Q: The target is a cold-shock DNA-binding domain protein from Desulfocurvibacter africanus.

Target sequence: MNPLSMPDHPSQTNIAGKAPKRRGVVVWFHERRGYGFIRDETGEDVFVSWPDILRPGFKTLAQGEQVTFTLKPGEGGRKAAEVVPLQPSAEPPPHTVNS

Starting antibody Fv, heavy chain (HC) and light chain (LC): VH: DVQLQESGPSLVKPSQTLSLTCSVTGDSISNKYWSWIRKFPGNRLEYMGYVKDKGNTYYNPSLKSRISITRDTSKNQYYLDLNSVTTEDTATYYCANGLLDYWGQGTLVTVSA VL: DIVLTQSPATLSVTPGNSVSLSCRASQSVLIILHWYQQKSHESPRLLIKFADERASGIPSRFSGSGSGTDFTLSINSVETEDFGMYFCQQDLGDPDTFGGGTKLEIK

Co-folded model of the target and the binder:
């Protein structure tokens, strides 16, 4: 178990299209609107939309699902790309609001 | 290539039901969200609602008692019914997909005063 | 309903100059703010989604920025085909709502 420390390669983040992989947990995903948020390892929320989810079939995420992702460049806040579930499974049950 | 096209009457009398059809080509309407939007004179746009399948609909609360959105997968069409119209329902009506990145060309419906 | 207020209502510009259009939300919409263009006799065309992502086929002179309540659409070096109406739209809250629009016209 490695504690949080400086990255081994601090200059790697400047490679175009090769942002470092990150881990996170899905906070919520709005199935019908096709977007949601992932909480990263620092506790920050990162936006995700369905086109960026790398999953066959219906592209959705479940609350609490563990994922890897990269960050998109841009000024509209932190957005995830290449979102891959760590535990691929059959279709999870729909996320329930207020339950 | 997804294409949507509205059809229906261009003139409806007050108190009647406005009924429109959206014909979708280039994709199946099954298991996807399909929307209706209208634009009033003066360029105000209003999201009216969507349908995905039976029992999975959303209607703008401003229209909830008057609006129904349905579909027929065998015809690859979905429909708008707006009851009890008034002249304030005069608008250009658009069908669109759920993400609002594909729109029909729009159809002007006038409610005669 | 979340109210989107666009300003200015009308913006006159000489082709080749750059402009910025404002959209302000009555409450935070996070980054769930989209921009549409509508030219005369056409349906709306999606330009920018999620505050800053250009839709497919949209020229790079269009860009978006902002988060929360304040959003900007920028058009760098306006071309004659860019004149028309511009609308912002949010879909974080129900119902989806649109701004009142900005008319971009030739000066």
């Amino acid at each position: 178990m490695n504690p949080l420390s400086m990255p081994d390669h601090p200059s790697q983040t400047n490679i175009a299209g090769k942002a470092p992989k990150r881990r996170g947990v899905v906070v919520w995903f709005h199935e019908r609107r096709g977007y949601g948020f992932i909480r990263d390892e620092t506790g920050e929320d990162v936006f995700v939309s369905w086109p960026d989810i790398l999953r066959p079939g219906f592209k959705t995420l479940a609350q609490g699902e563990q994922v890897t992702f990269t960050l998109k460049p841009g000024e509209g806040g932190r957005k995830a790309a290449e979102v891959v579930p760590l535990q691929p499974s059959a279709e999870p049950p729909p996320h329930t609001v207020n339950s | 290539d997804v294409q949507l096209q509205e059809s229906g009457p261009s003139l409806v009398k007050p108190s009647q039901t406005l009924s429109l059809t959206c014909s979708v080509t280039g994709d199946s309407i099954s298991n996807k969200y399909w929307s209706w939007i209208r634009k009033f004179p003066g360029n105000r746009l209003e999201y009216m609602g969507y349908v995905k399948d039976k029992g999975n609909t959303y209607y703008n609360p401003s229209l909830k008692s008057r609006i129904s959105i349905t579909r027929d997968t065998s015809k690859n069409q979905y429909y708008l019914d707006l009851n009890s119209v008034t002249t304030e329902d005069t608008a250009t009506y658009y069908c669109a997909n759920g993400l609002l990145d594909y729109w029909g060309q729009g159809t002007l419906v006038t409610v005669s005063a | 309903d979340i109210v989107l207020t666009q300003s200015p209502a009308t913006l006159s510009v000489t082709p080749g100059n750059s402009v910025s259009l404002s959209c302000r939300a009555s409450q935070s919409v996070l980054i769930i703010l989209h921009w549409y263009q509508q030219k005369s006799h056409e349906s709306p065309r999606l330009l920018i989604k999620f505050a800053d992502e250009r839709a497919s086929g949209i020229p790079s002179r269009f860009s978006g920025s902002g988060s929360g309540t304040d959003f900007t659409l920028s058009i760098n070096s306006v071309e004659t085909e860019d004149f028309g109406m511009y609308f912002c739209q949010q879909d974080l809250g129900d119902p989806d709502t649109f701004g009142g629009g900005t008319k971009l016209e030739i000066k």

A: All structures here are computed, and every verdict on whether binding rises, falls or holds is a prediction rather than a measurement.

Q: Numbering each chain sequentially, what comes of swapping LC lysine 49 to alanine and LC aspartate 94 to glutamate?

A: The modelled interface holds level, so the starting design stays. Framework position 49 has no stable target contact either way. Asp94, in CDR-L3, forms salt bridges with the target's Arg32 and Arg33; Glu94 does not, and LC Asp96 also lets go of Arg33. New contacts may compensate: HC Tyr33 rests against the target's Glu31, and the HC Gly98 backbone hydrogen-bonds to Arg32.

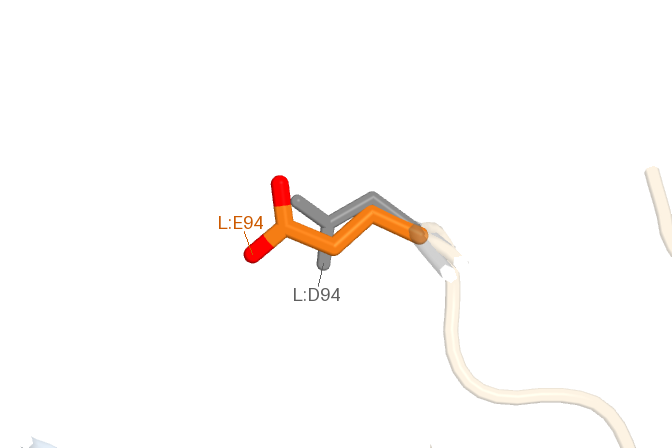
LC aspartate 94 to glutamate, with the old binder overlaid on the new pose and no target residue near enough to draw; close-ups show old side chains gray, new ones orange and target residues blue. The close-ups each come from a single predicted structure, whose polar contacts are dashed; the text follows the consensus of the predictions, so the two can differ.

Q: What about HC leucine 99 to methionine with LC leucine 92 to glycine?

A: The modelled interface deteriorates. Leu99 in CDR-H3 lies against the target's Trp50, while Leu92 in CDR-L3 only grazes its Arg33 and Tyr35. Both swaps add flexibility, which could loosen the fit, but the variant has no reliable pose and neither can be singled out.

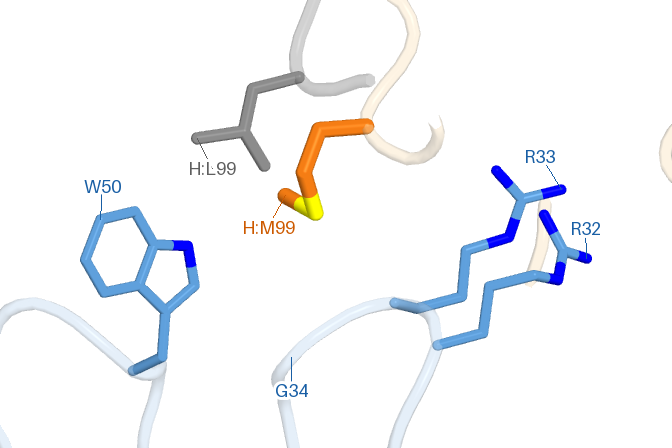
HC leucine 99 to methionine, with target Arg32, Arg33, Gly34 and Trp50.

Q: And LC proline 95 to leucine?

A: The modelled interface is essentially unchanged, and the swap is not kept. Pro95 in CDR-L3 has no lasting target contact, and leucine merely brushes the target's Arg33. Neighbouring LC Asp94 again loses its salt bridges to Arg32 and Arg33, which suggests they are dispensable.

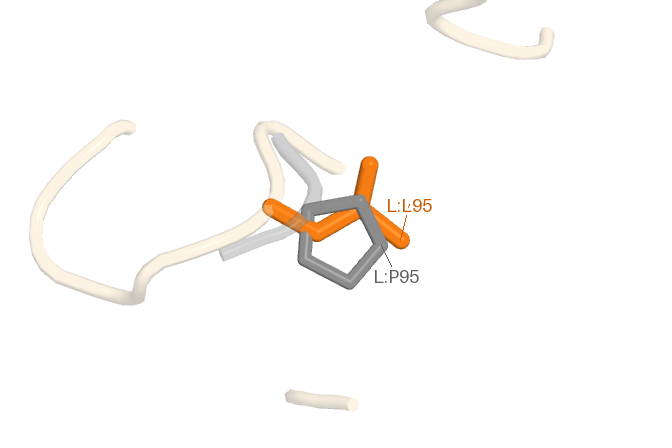
LC proline 95 to leucine, with the old binder overlaid on the new pose and no target residue within drawing range.

Q: How does HC tyrosine 50 to arginine fare alongside LC leucine 92 to isoleucine?

A: The modelled interface deteriorates sharply. Tyr50 in CDR-H2 both leans on the target's Arg32 and hydrogen-bonds to it. Arginine would replace that aromatic partner with a like charge, so repulsion is plausible. With no dependable pose, though, the branched Ile92 near the target's Arg33 and Tyr35 may share the blame.

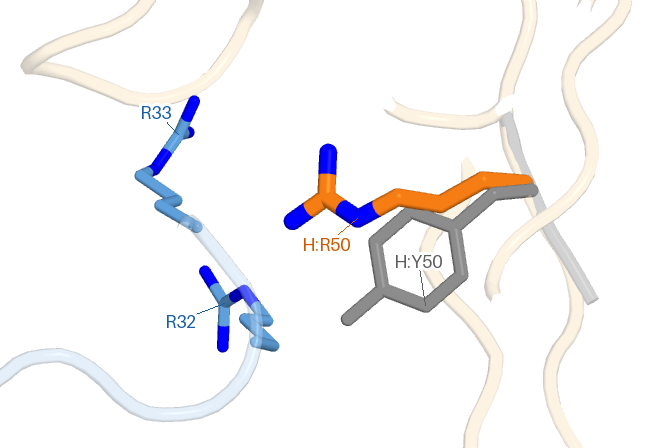
HC tyrosine 50 to arginine, overlaid on the earlier design's pose, with target Arg32 and Arg33.

Q: Suppose HC tyrosine 50 to arginine is paired with HC leucine 99 to methionine.

A: Here the modelled interface deteriorates as well, and its geometry is uncertain. The swaps replace the binder's partners for the target's Arg32 and Trp50. Each has now appeared in unfavorable variants, but never alone, so their separate costs are unknown.

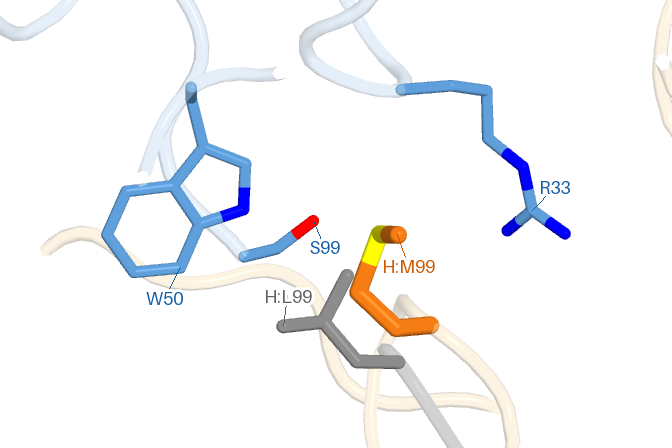
HC leucine 99 to methionine, with target Arg33, Trp50 and Ser99.

Q: What happens with HC tyrosine 50 to histidine and LC aspartate 91 to glutamate?

A: This pair makes the modelled interface deteriorate. Asp91 in CDR-L3 nestles against the target's Arg33 and makes backbone hydrogen bonds to Arg33 and Tyr35. Glutamate keeps the charge but may be too long for that spot, and histidine offers the target's Arg32 a smaller ring. No trustworthy pose emerges to test either idea.

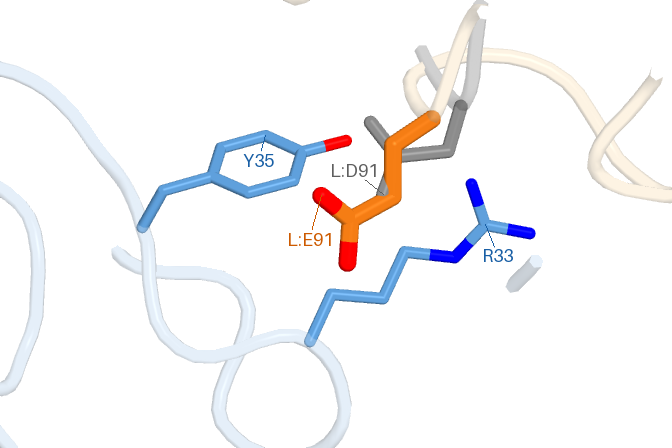
LC aspartate 91 to glutamate, with target Arg33 and Tyr35.

Q: What does LC isoleucine 31 to arginine do?

A: It causes the modelled interface to deteriorate severely, leaving no clear pose. Ile31 in CDR-L1 sits against the target's Phe47 and Lys79. An aromatic ring and a lysine's hydrocarbon stem suit a nonpolar neighbour, whereas arginine probably brings positive charge too close to the lysine's own.

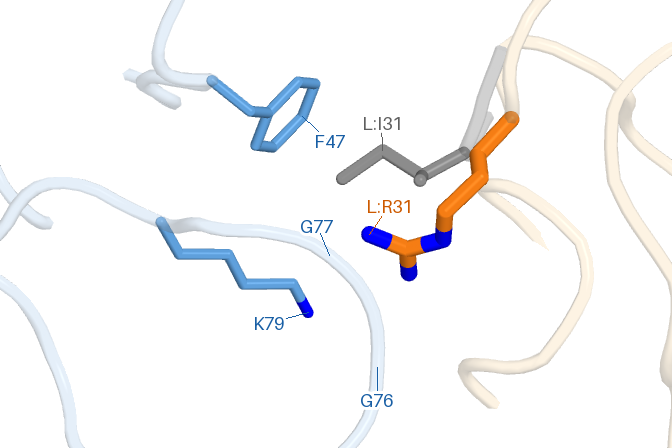
LC isoleucine 31 to arginine, with target Phe47, Gly76, Gly77 and Lys79.

Q: How about HC tyrosine 33 to leucine together with LC isoleucine 32 to methionine?

A: The modelled interface deteriorates markedly. Tyr33 in CDR-H1 lies along the target's Arg32, and Ile32 in CDR-L1 meets its strand residues Tyr35 and Phe47. Losing a ring beside the arginine or a compact shape against those aromatics could each matter; the variant's placement is too uncertain to say which.

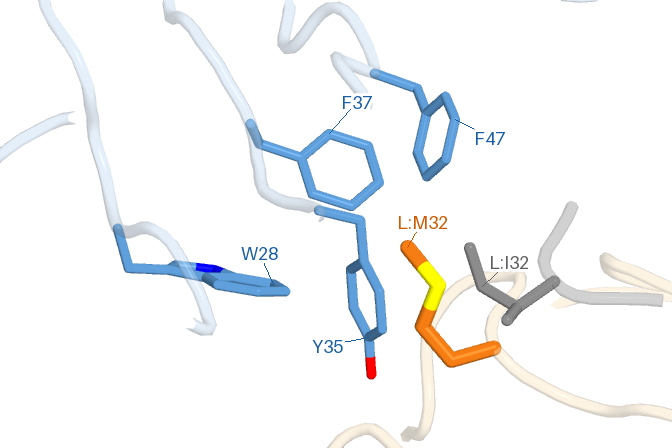
LC isoleucine 32 to methionine, with target Trp28, Tyr35, Phe37 and Phe47.

Q: And LC aspartate 52 to tyrosine with LC leucine 92 to isoleucine?

A: A large loss: the modelled interface deteriorates and no pose is convincing. Asp52 in CDR-L2 touches the target's Gly76 and forms a salt bridge with its Lys79. Tyrosine removes the charge and might crowd that loop. Ile92 was in another strongly unfavorable variant, however, so it remains a suspect too.

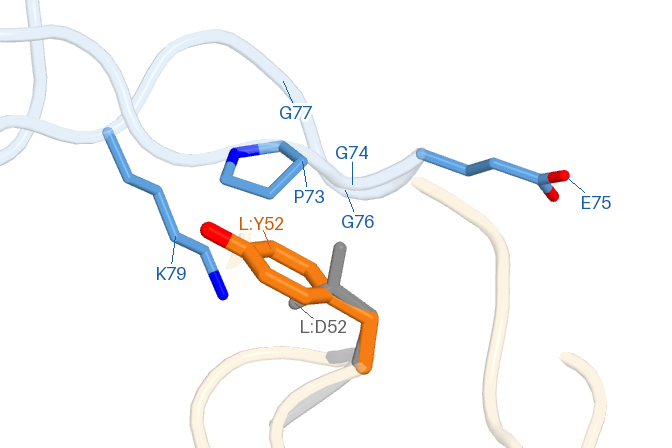
LC aspartate 52 to tyrosine, overlaid on the earlier design's pose, with the target stretch from Pro73 to Gly77 and Lys79.

Q: What follows from LC isoleucine 31 to phenylalanine?

A: The modelled interface improves, and this becomes the best design so far. Phe31 meets the same target residues, Phe47 and Lys79, and its broad, uncharged ring plausibly covers them better. The pose also moves. HC Tyr33 gains contact and a hydrogen bond with the target's Glu31, and the HC Gly98 backbone bonds to Arg32. In exchange, LC Phe50 loses its backbone hydrogen bond to Lys79, LC Glu53 its salt bridge to Lys72, and LC Asp94 its bridge to Arg32.

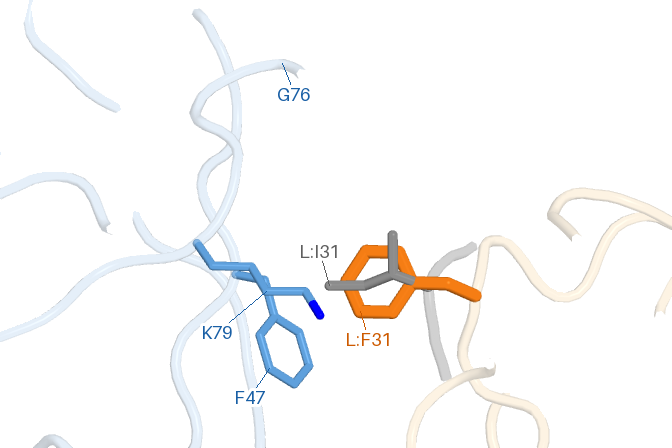
LC isoleucine 31 to phenylalanine, with target Phe47, Gly76 and Lys79.

Q: Building on that, what about HC tyrosine 33 to leucine and LC aspartate 94 to tyrosine?

A: Against the best design so far, the modelled interface deteriorates steeply, without a credible pose. Leucine cannot reproduce Tyr33's hydrogen bond to the target's Glu31 or its flat face against Arg32, and Tyr94 cannot form a salt bridge with Arg33. Since that bridge seemed expendable earlier, Leu33 is the likelier culprit, although the bulk of Tyr94 could also hurt.

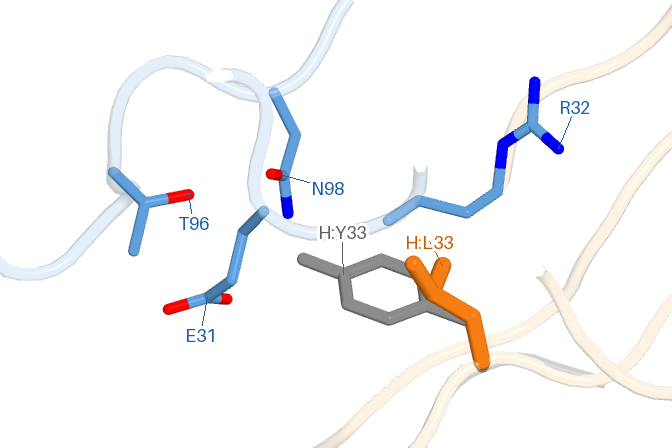
HC tyrosine 33 to leucine, overlaid on the earlier design's pose, with target Glu31, Arg32, Thr96 and Asn98.

Q: How do LC glutamate 53 to isoleucine and LC leucine 92 to aspartate turn out?

A: The modelled interface deteriorates greatly, and the binder finds no settled position. Glu53 in CDR-L2 pairs with the target's Lys79, which isoleucine cannot do. Leu92 now makes a backbone hydrogen bond to the target's Arg33. An acid might seem suitable there, but it would also lie near the target's aromatic Trp28 and Tyr35. Either swap could be responsible.

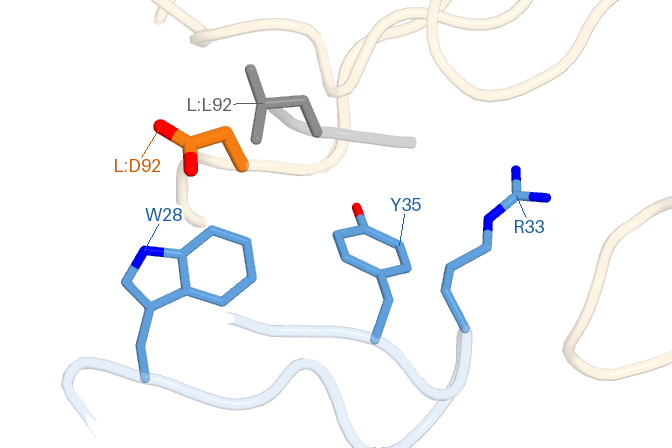
LC leucine 92 to aspartate, with target Trp28, Arg33 and Tyr35.

Q: What about LC phenylalanine 31 to leucine?

A: The modelled interface deteriorates by a wide margin. Leucine still reaches the target's Phe47 and Lys79, and in the altered pose LC Phe50 even regains its backbone hydrogen bond to Lys79. The contacts alone do not explain the drop. With both isoleucine and leucine trailing phenylalanine, the site appears to favor an aromatic ring over merely nonpolar bulk.

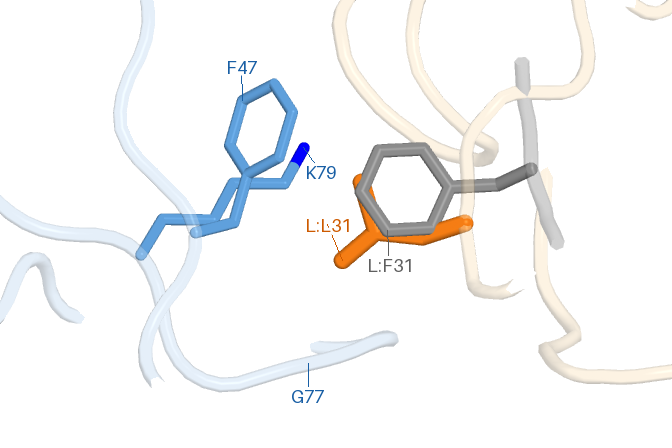
LC phenylalanine 31 to leucine, with target Phe47, Gly77 and Lys79.

Q: And HC glycine 98 to alanine?

A: With this swap the modelled interface deteriorates. Gly98 in CDR-H3 hydrogen-bonds through its backbone to the target's Arg32, while Ala98 only presses against that residue. The added methyl group probably obstructs the close approach the bond needs.

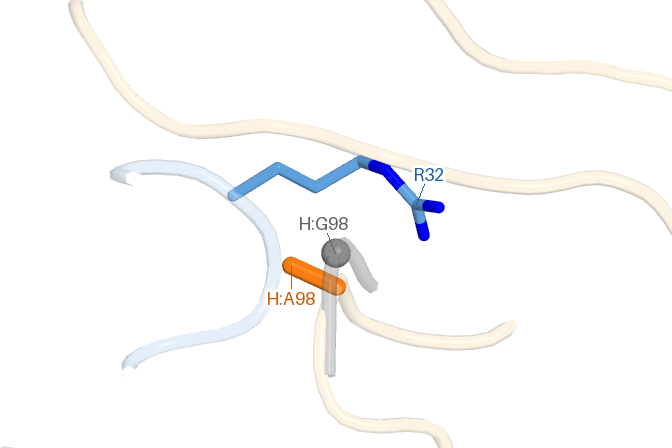
HC glycine 98 to alanine, with target Arg32.

Q: What is the result of HC threonine 57 to isoleucine with LC proline 95 to leucine?

A: The modelled interface improves, and both swaps join Phe31 in the best design so far. Position 57 in CDR-H2 makes no consistent target contact before or after, and Leu95, like proline in this design, just skims the target's Arg33. Nearby, HC framework Tyr47 now contacts the target's Arg32, and LC Asp94 trades its salt bridge with Arg33 for a backbone hydrogen bond. The benefit may be indirect. Leu95 alone was neutral, but in a different background, so Ile57 cannot take sole credit.

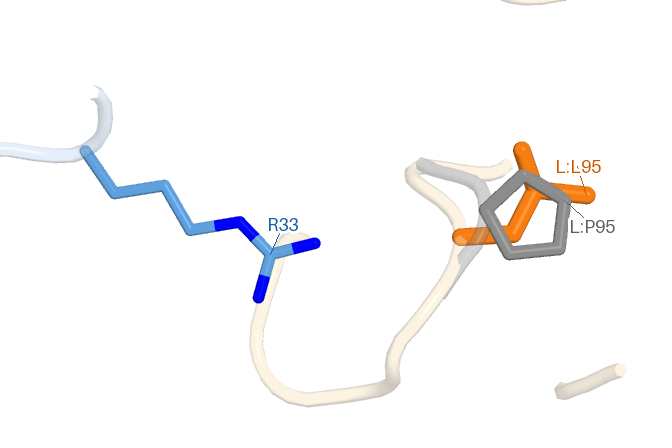
LC proline 95 to leucine, with target Arg33.

Q: What about HC aspartate 53 to asparagine and LC leucine 33 to valine?

A: The modelled interface improves, and both are kept. Neither position, in CDR-H2 and CDR-L1 respectively, holds a persistent target contact before or after, so contacts do not account for the gain. Removing a negative charge or trimming a side chain beside the contacting LC Phe31 and Ile32 might help, but that is conjecture.

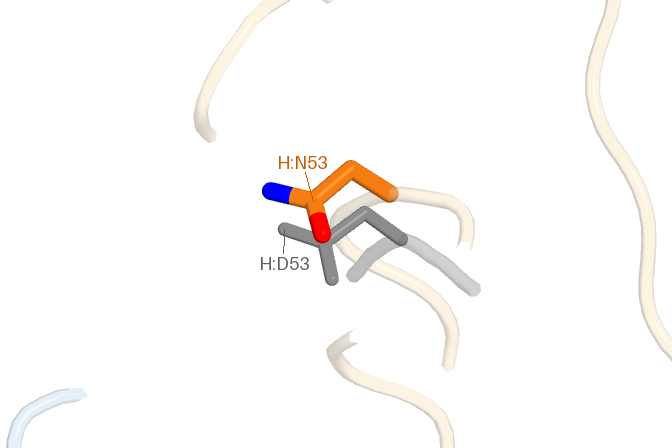
HC aspartate 53 to asparagine, with no target residue close enough to show.

Q: Which design is best overall?

A: That one, carrying HC Asn53 and Ile57 and LC Phe31, Val33 and Leu95. Its modelled interface is confidently placed and far better than the starting one.

Final sequence: VH: DVQLQESGPSLVKPSQTLSLTCSVTGDSISNKYWSWIRKFPGNRLEYMGYVKNKGNIYYNPSLKSRISITRDTSKNQYYLDLNSVTTEDTATYYCANGLLDYWGQGTLVTVSA VL: DIVLTQSPATLSVTPGNSVSLSCRASQSVLFIVHWYQQKSHESPRLLIKFADERASGIPSRFSGSGSGTDFTLSINSVETEDFGMYFCQQDLGDLDTFGGGTKLEIK

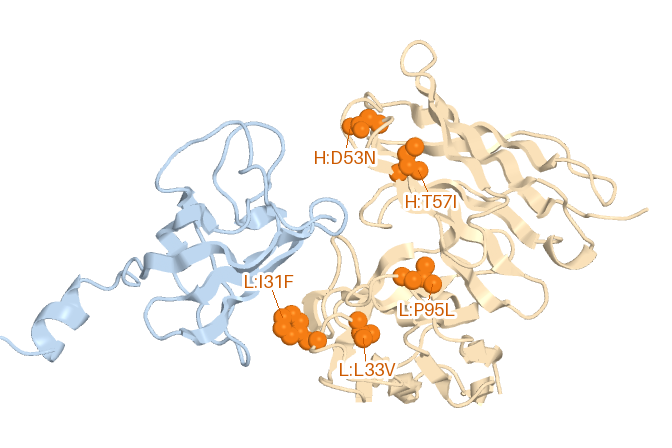
The whole final complex, with the target pale blue, the binder pale orange and side chains that differ from the start as orange spheres.

Q: What does this target want from a binder?

A: The predictions favor nonpolar cover for its aromatic residues. LC Phe31 on the target's Phe47 and Lys79 is the best-supported choice. Around it, LC Leu30 meets Phe37, LC Ile32 meets Tyr35, LC Phe50 meets Tyr35 and Phe47, LC Leu92 meets Trp28, and HC Leu99 meets Trp50.

For the target's loop from Glu31 to Arg33, they favor tyrosines at HC 33, 47 and 50 against Arg32, an unobstructed backbone at HC Gly98, and backbone hydrogen bonds from LC 91 to 94 to Arg33. Opposite charges complete the fit: LC Asp52 and Glu53 with Lys79, LC Asp96 with Arg32 and Arg33, and HC Lys52 with Glu31.

The clearest things to avoid are arginine or leucine at LC 31 and alanine at HC 98. Replacing HC Tyr33, Tyr50 or Leu99, or LC Ile32, Asp52, Glu53, Asp91 or Leu92, also looks risky, though that evidence comes only from paired swaps.